# Nanobody mutations against a putative 4-hydroxy-4-methyl-2-oxoglutarate aldolase

The target was a putative 4-hydroxy-4-methyl-2-oxoglutarate aldolase from Gammaproteobacteria.

Target sequence: MTTESVPVALIDAYRGIAASTIGHVLQEGHIHGLPPLVADVHIVGRVTTAQIHAPDGGVLRDALIASQPGDVLVVANSGEANCACWGELRTIAARIKGLTGVVIDGPVTDVRALRTLGLPIFCSGVSAYTTRPLGEQGTVNVPVTIRGVRVQPGDLLVADDDGIYVLSPQQAGELLARLQSKEAADATRRAELQARLDQLVGS

Starting nanobody, numbered sequentially along the chain: QVQLVETGGGLVQPGGSLRLSCTASGFAFSLFLMTWYRQAPGKQRELVAVILADGSGANYTDSVRGRFTISRDNTKNMVYLQMNSLKPEDTAVYYCNVKGYRSWGQGTQVTVSS

Backbone model:
């Protein structure tokens, strides 16, 4: 029986699956244009969502409270595009909460601090113009659309330097075997090609 | 905490056989690919074989294809490597591994010599 939320065992199984491997199999669920702030990342987690309307970012406090350790928070924005909703204090709070990472449809701020705090952050850029904690608009843990991709709480998110893929719990379960088969075939081919390359380079 | 324990290595003559075992714990074993690697003295660790989570398929590198067989028992959380027609070049420490975790066991030594 599947649930509305991806089970932990399935999250763990996807730790070995690259975003690009998912991209070989699935056309939908690719969130583009949100590179990691600090390179050399690979995260897998259960999605929790927030919808903000910049410059009102107040709902993000509620989103952090509602999240669980290991979650990836996905923030969609229906307001001003150049308004940063995420900075140092929210990053520290996310680290305390045990979030695996965040995906923000928009800019972030405090980047000197963010680069040292160790939370994977995917975002569109940086801005000194920031949200206010008004709390008059926004929702938590509802379906959102981010860069044309429908994202639901409880989905599986896989993200690395190549991009972000979101899978429903059902897709994650159904596709795991195919993705693992692709990974297995690539692993043996990679080893064979690497051995040939090593011989040519004079190893 | 992921733990991998390899056993079954030993000294064998060329042409002989060995069966390696790996006991795995700390993760949902039946959902993961399992791999065997080996490392000869002074060389980098190299892939030997990969088996799908349900055991329905396996891949091998060219150096071992046709001689080695990887298998698994998901009821016991074990993965095996049956090594036949062993050659001196197969001498190495053999490791099982699970992708996505950076945990390695102590390995098991296989030595092929007359």
């Amino acid at each position: 029986m599947t649930t509305e939320s991806v089970p932990v065992a399935l999250i763990d199984a996807y730790r070995g699956i690259a975003a690009s491997t998912i991209g070989h199999v699935l056309q939908e669920g690719h969130i583009h244009g949100l590179p990691p702030l600090v390179a050399d990342v690979h995260i897998v987690g259960r999605v929790t969502t927030a919808q903000i309307h910049a410059p009102d970012g107040g709902v993000l406090r509620d989103a952090l409270i509602a999240s669980q350790p290991g979650d990836v928070l996905v923030v969609a924005n229906s307001g001003e595009a150049n308004c940063a909703c995420w900075g140092e204090l929210r990053t520290i709070a996310a680290r305390i909460k045990g979030l695996t990472g965040v995906v923000i449809d928009g800019p972030v701020t405090d980047v000197r601090a963010l680069r040292t705090l160790g939370l994977p952050i995917f975002c569109s850029g940086v801005s000194a113009y920031t949200t206010r904690p008004l709390g008059e608009q926004g929702t938590v843990n509802v379906p959102v659309t981010i860069r044309g991709v429908r994202v639901q709480p409880g989905d599986l998110l896989v993200a690395d330097d190549d991009g972000i893929y979101v899978l429903s719990p059902q897709q994650a379960g159904e596709l795991l075997a195919r993705l693992q088969s692709k990974e297995a075939a690539d692993a043996t081919r990679r080893a064979e090609l690497q051995a040939r390359l090593d011989q040519l380079v004079g190893s | 905490q992921v733990q991998l324990v390899e056993t079954g290595g030993g000294l064998v003559q060329p042409g002989g056989s060995l069966r390696l075992s790996c006991t795995a714990s700390g993760f949902a074993f039946s959902l993961f690919l399992m791999t065997w690697y080996r490392q000869a003295p002074g060389k980098q660790r190299e892939l030997v074989a990969v088996i799908l989570a349900d055991g329905s398929g396996a891949n091998y590198t060219d150096s071992v294809r046709g001689r080695f067989t990887i298998s698994r028992d998901n009821t016991k959380n074990m993965v095996y490597l049956q090594m036949n027609s062993l050659k001196p070049e197969d001498t190495a420490v053999y490791y099982c591994n699970v992708k996505g975790y950076r945990s390695w066991g102590q390995g098991t030594q296989v030595t092929v010599s007359s």

Nothing was measured at the bench; all structures and effects on binding are a model's predictions.

## Step 1: Leu31→Tyr

The binder's Leu31, in CDR1, rested against target Ala9 and Leu176 and made a backbone hydrogen bond to target Gln180. Modeling suggested that, with tyrosine here, the binder retained its affinity. The starting design remained the running best.

The ring kept Ala9 and the hydrogen bond, and exchanged Leu176 for target Leu10 and Ala13. One set of nonpolar contacts apparently stood in for another.

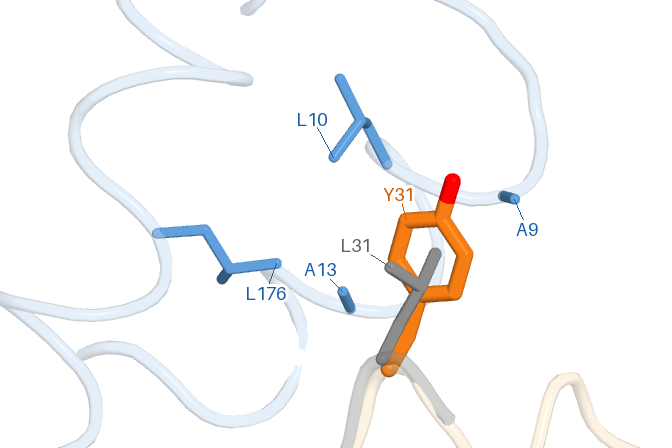
Leu31→Tyr beside target Ala9, Leu10, Ala13 and Leu176, with the old side chain gray, the new one orange and target residues blue. Here and below, any dashes link polar atoms that lie close in one sampled model; the description keeps to bonds found in a majority of the models.

## Step 2: Leu52→Ala

In the binder's CDR2, Leu52 lay against Ser181 on a target helix. The predicted effect of shortening it to alanine was strongly unfavorable for binding, and the mutation was dropped.

The variant could not be placed reliably on the target, so there were no new contacts to read. Alanine lacks most of leucine's nonpolar bulk, which may have been needed to seat the loop against the helix.

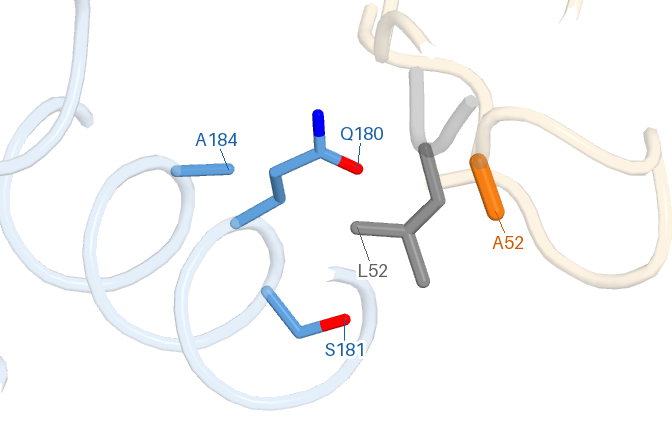
Leu52→Ala with target Gln180, Ser181 and Ala184.

## Step 3: Leu52→Ser

The same leucine next to target Ser181 became serine. With this mutation introduced, the model pointed to much looser binding, and Leu52 stayed.

Again no dependable binding geometry emerged. A hydroxyl could in principle pair with the target's serine, but that possibility seemingly did not make up for the missing hydrocarbon.

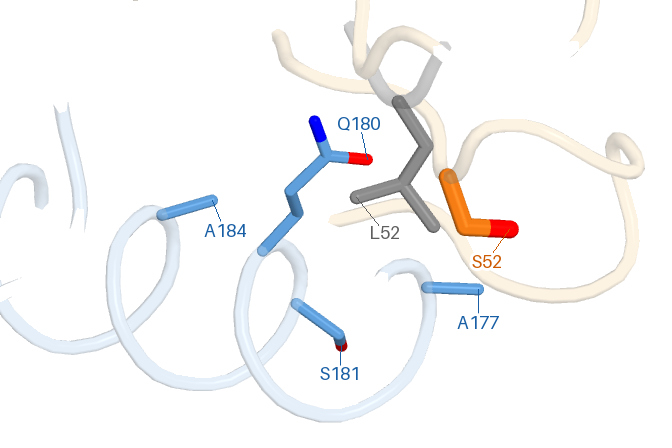
Leu52→Ser with target Ala177, Gln180, Ser181 and Ala184.

## Step 4: Phe32→Leu

The binder's Phe32, in CDR1, covered Asp12 and Ala13 on a helix near the target's N-terminus. The predicted verdict on the leucine variant was an equivalent binder, and the running best was unchanged.

Leucine touched Ala13 but no longer reached Asp12. Elsewhere, binder Lys99 came close to the similarly charged target Arg190. The even result suggested that position 32 did not require an aromatic ring.

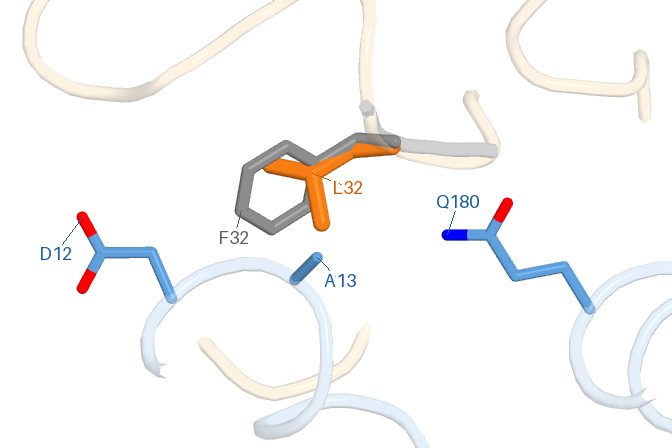
Phe32→Leu with target Asp12, Ala13 and Gln180.

## Step 5: Leu52→Glu

Glutamate replaced the binder leucine that contacted target Ser181. Modeling suggested that the binder lost much of its affinity, and the mutation was discarded.

The model found no convincing placement. Glutamate is long enough to fill leucine's space, so size alone was probably not the requirement. Its charge would be costly to shield from water against an uncharged patch.

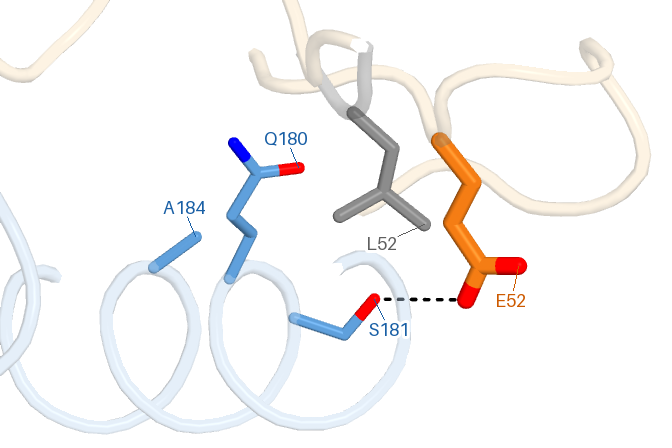
Leu52→Glu with target Gln180, Ser181 and Ala184.

## Step 6: Leu31→Val + Leu52→Ile

Both binder leucines became β-branched residues. Leu31 had touched target Ala9 and Leu176, and Leu52 had touched target Ser181. The computed effect was neutral for binding, and neither mutation was carried forward.

Val31 shifted its contact to target Ala13 and kept the backbone hydrogen bond to Gln180, while Ile52 met both Gln180 and Ser181. Binder Ala53 added a backbone hydrogen bond to Gln180, and binder Asn59 settled against target Ala184. Keeping both sites aliphatic seemed tolerable, although a gain at one could have masked a loss at the other.

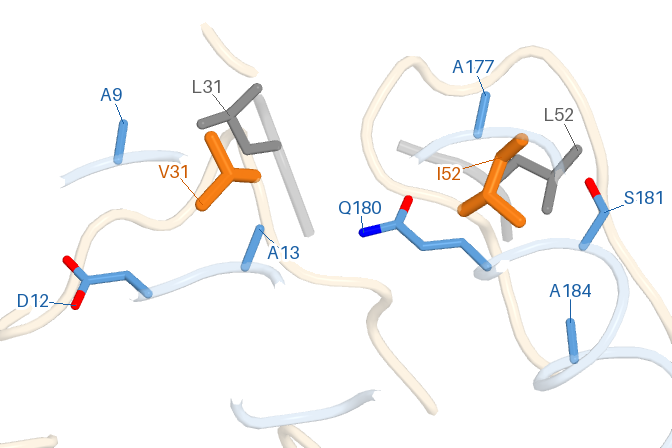
Leu31→Val + Leu52→Ile with target Ala9, Asp12, Ala13, Ala177, Gln180, Ser181 and Ala184.

## Step 7: Leu31→Tyr + Leu52→Asn

Tyrosine replaced the binder leucine beside target Ala9 and Leu176, and asparagine replaced the one beside target Ser181. With the pair introduced, the prediction was looser binding, so both leucines stayed.

The variant's position on the target was uncertain. Because Tyr31 alone had been neutral, suspicion fell on Asn52, which is close to leucine in shape but polar. It was not tested by itself.

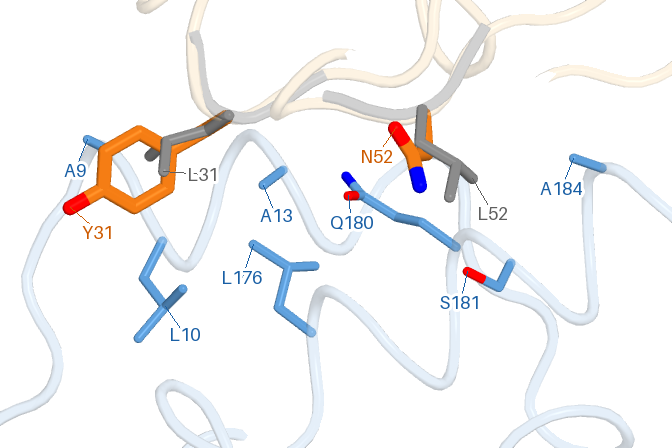
Leu31→Tyr + Leu52→Asn with target Ala9, Leu10, Ala13, Leu176, Gln180, Ser181 and Ala184.

## Step 8: Phe32→Met

The binder's ring over target Asp12 and Ala13 gave way to methionine. The predicted verdict was an improved binder, and this variant became the running best.

Met32 kept both contacts, and binder Ala28 now touched target Ala9. A long, flexible side chain may have followed the helix more closely than a rigid ring while still reaching Asp12, which leucine had missed.

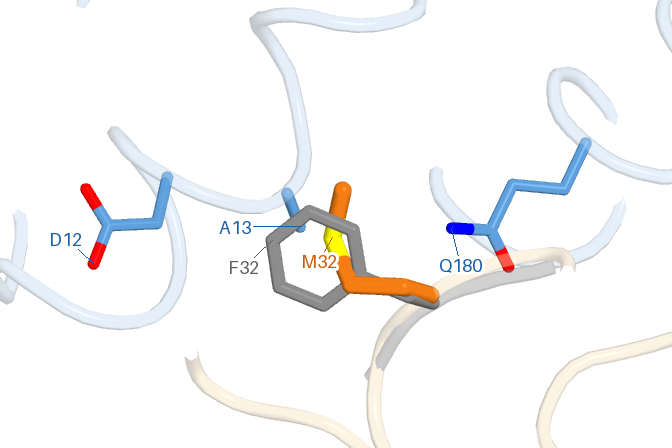
Phe32→Met with target Asp12, Ala13 and Gln180.

## Step 9: Ala28→Val + Lys99→Gln

The binder's Ala28, in CDR1, touched target Ala9. Its Lys99, in CDR3, lay against target Gly16 and formed a salt bridge with Glu183, but also sat near the positive Arg190. Modeling suggested that, upon the double mutation, the binder gained affinity. Both changes joined Met32 in the running best.

Val28 stayed on Ala9, whereas Gln99 only grazed Gly16 and Glu183. Binder Asp62 regained a backbone hydrogen bond to target Glu192, and binder Asn59 lost its bond to the backbone of target Ala184. Valine may have covered Ala9 more fully, or removing the repulsion from Arg190 may have offset the lost salt bridge. The step could not separate these explanations.

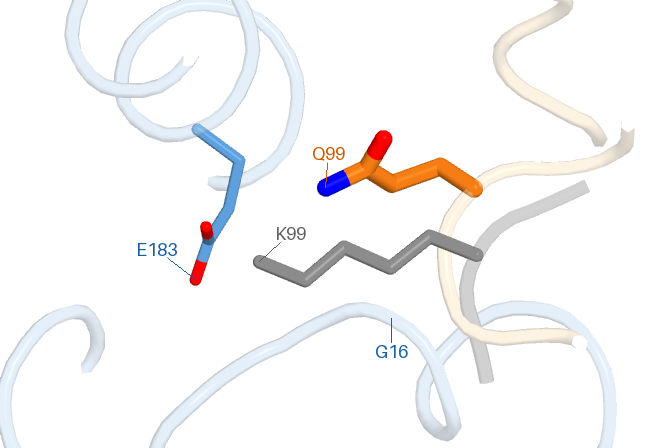
Lys99→Gln with target Gly16 and Glu183.

## Step 10: Val50→Ala + Tyr101→Glu

The binder's Val50, in CDR2, sat on target Ala184, and its Tyr101, in CDR3, brushed target Asp12 and Arg15. The modeled effect was strongly unfavorable for binding, and the pair was rejected.

Ala50 hardly reached Ala184, Glu101 made no lasting contact, and the binder's framework Leu47 lost target Ala191. A smaller residue opposite a target alanine could have left a gap, and glutamate could have been repelled by Asp12. Either mutation, or both, might have been responsible.

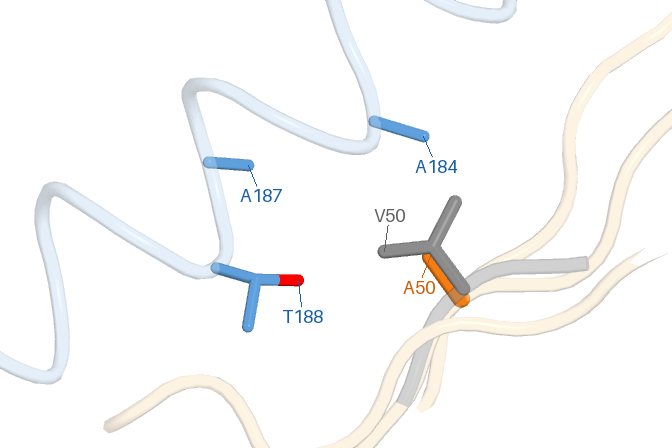
Val50→Ala with target Ala184, Ala187 and Thr188.

## Step 11: Leu52→Pro + Ala53→Glu

These mutations changed neighbors in the binder's CDR2, where Leu52 met target Ser181 and Ala53 skimmed target Gln180. With both introduced, the model indicated much looser binding, and the running best stood.

No trustworthy complex was predicted. Proline shortens the side chain's reach and restricts the backbone, while glutamate added a charge near the helix. The loss fit the earlier results at position 52, but Glu53 may have contributed.

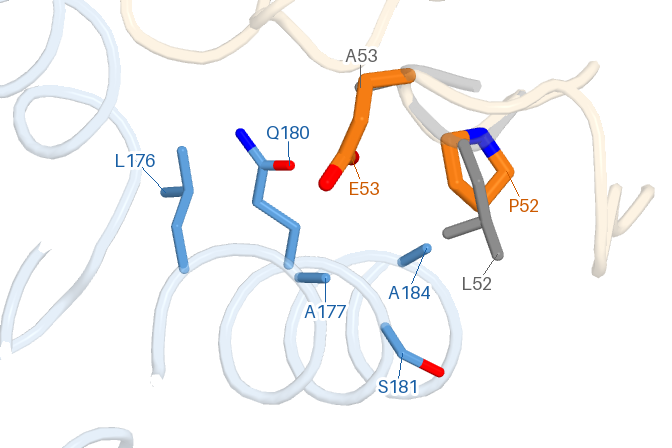
Leu52→Pro + Ala53→Glu, laid onto the earlier design's pose, with target Leu176, Ala177, Gln180, Ser181 and Ala184.

## Step 12: Leu31→Asn

In the running best, binder Leu31 touched target Ala9 and made its backbone hydrogen bond to Gln180. The predicted verdict on the asparagine variant was a severely impaired binder, so leucine was retained.

The model could not settle on a bound arrangement. Tyrosine had been tolerated here, as had valine alongside Ile52, and both offer nonpolar surface. A small polar amide probably matched this hydrophobic patch poorly.

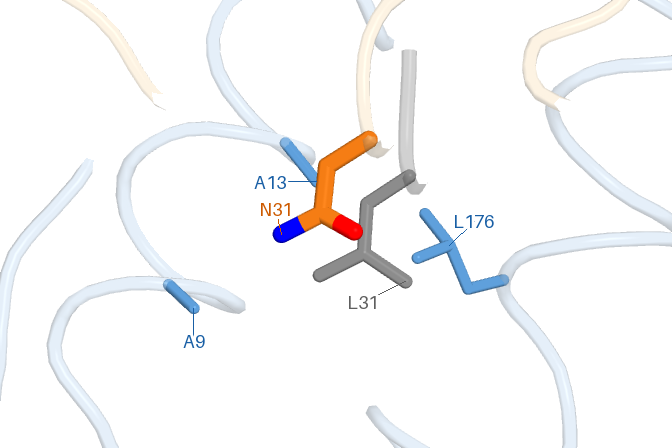
Leu31→Asn with target Ala9, Ala13 and Leu176.

## Step 13: Leu52→His

Histidine took the place of the binder's leucine against target Ser181. Modeling suggested that the binder lost affinity, and the mutation was not kept.

His52 still contacted Ser181, and the predicted loss was milder than those with alanine, serine or glutamate on the earlier background. The ring may have supplied useful bulk while being too polar or too flat to substitute fully for leucine.

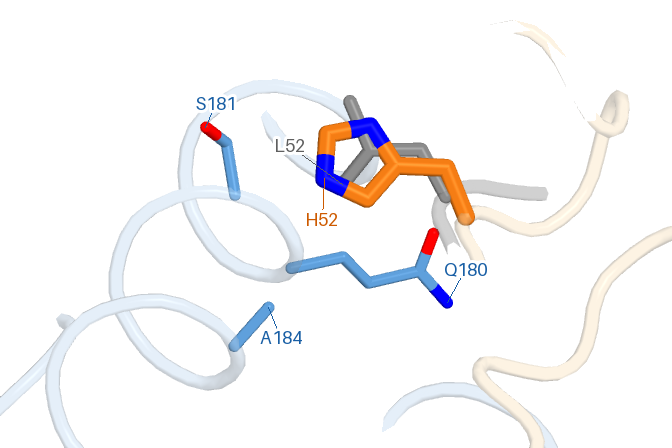
Leu52→His with target Gln180, Ser181 and Ala184.

## Step 14: Gly100→Tyr

The binder's Gly100, in CDR3, made only glancing contact with target Arg15 and Gly16. The computed effect of placing tyrosine there was unfavorable for binding, and glycine stayed.

Tyr100 reached target Ala187, and binder Gln99 gained a hydrogen bond to target Gln180. However, binder Leu33 lost target Ala184, and binder Leu47 lost target Ala191. The added ring may have nudged the nanobody off the helix, costing more in established contacts than it brought in new ones.

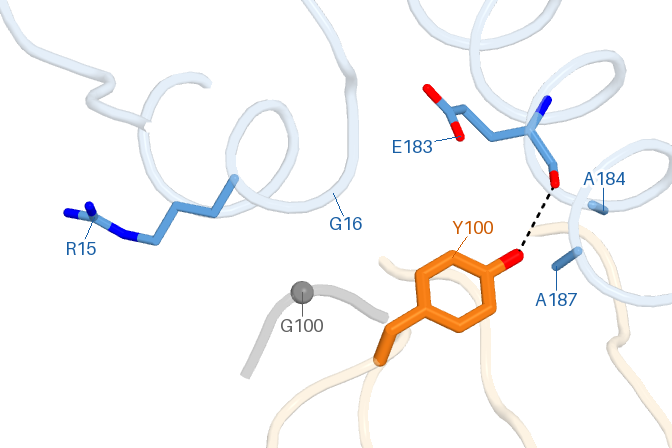
Gly100→Tyr with target Arg15, Gly16, Glu183, Ala184 and Ala187.

## Step 15: Arg102→Asn

The binder's Arg102, in CDR3, had no persistent contact with the target. With asparagine introduced, the prediction was tighter binding, and the mutation entered the running best.

Asn102 did not engage the target either, so direct contacts did not explain the gain. An effect on loop shape or overall charge was possible.

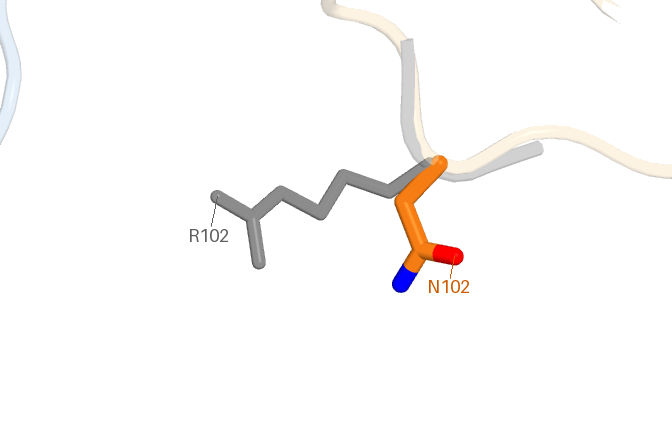
Arg102→Asn, with no target residue close enough to be drawn.

## Step 16: Val28→Ala + Met32→Phe

This pair restored the starting residues in the binder's CDR1, where Val28 touched target Ala9 and Met32 covered target Asp12 and Ala13. The predicted verdict was a greatly impaired binder, and the running best was kept.

Ala28 only grazed Ala9, while Phe32 met the same target residues as methionine had. The result supported Val28 and Met32 as a pair, probably through a closer fit to the helix, but only methionine had shown a benefit on its own.

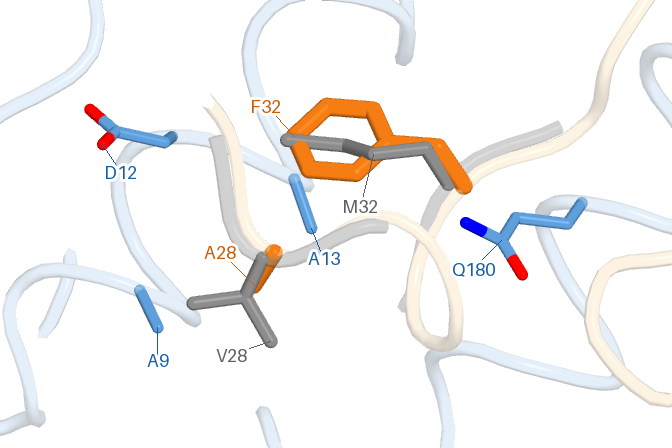
Val28→Ala + Met32→Phe with target Ala9, Asp12, Ala13 and Gln180.

## The final design

The best design overall came from step 15 and carried Ala28→Val + Phe32→Met + Lys99→Gln + Arg102→Asn. It was predicted to bind far better than the start, with moderate confidence in the modeled interface.

Final sequence: QVQLVETGGGLVQPGGSLRLSCTASGFVFSLMLMTWYRQAPGKQRELVAVILADGSGANYTDSVRGRFTISRDNTKNMVYLQMNSLKPEDTAVYYCNVQGYNSWGQGTQVTVSS

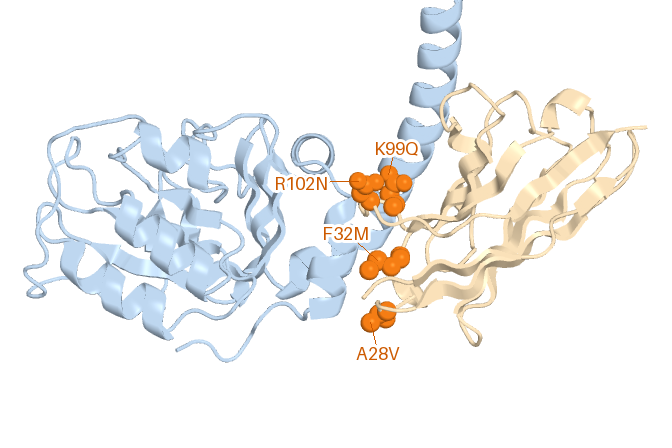
The whole final complex, with the target pale blue, the binder pale orange and side chains that differ from the start as orange spheres.

## What the predictions favored against this target

The site was helical and rich in alanine, and the predictions favored well-fitted nonpolar side chains against it. On the target's N-terminal helix, Ala9 was met by binder Val28 and Leu31, and Asp12 and Ala13 by Met32. Position 31 tolerated different shapes with nonpolar surface, while position 32 did best with flexible methionine. Binder Tyr101 hydrogen-bonded to the backbone of target Asp12 and lay against Arg15.

Along the target's helix from Gln180 to Glu192, binder position 52 called for a bulky aliphatic residue opposite Ser181, either leucine or possibly isoleucine. Binder Leu33, Val50, Leu47 and Asn59 covered target Gln180, Ala184, Ala187, Thr188 and Ala191. The backbone hydrogen bond from binder Leu31 to Gln180 persisted, as did the salt bridge from binder Arg65 to Glu192. Leu33, Leu47, Asn59 and Arg65 were never mutated, so their importance was inferred from contacts alone.

In CDR3, the predictions favored neutral asparagine at 102, for unclear reasons, and the salt bridge from Lys99 appeared dispensable alongside Val28. They argued against small, polar or charged residues at 52, asparagine at 31 and a bulky ring at 100, and against the pairs Val50→Ala + Tyr101→Glu and Leu52→Pro + Ala53→Glu.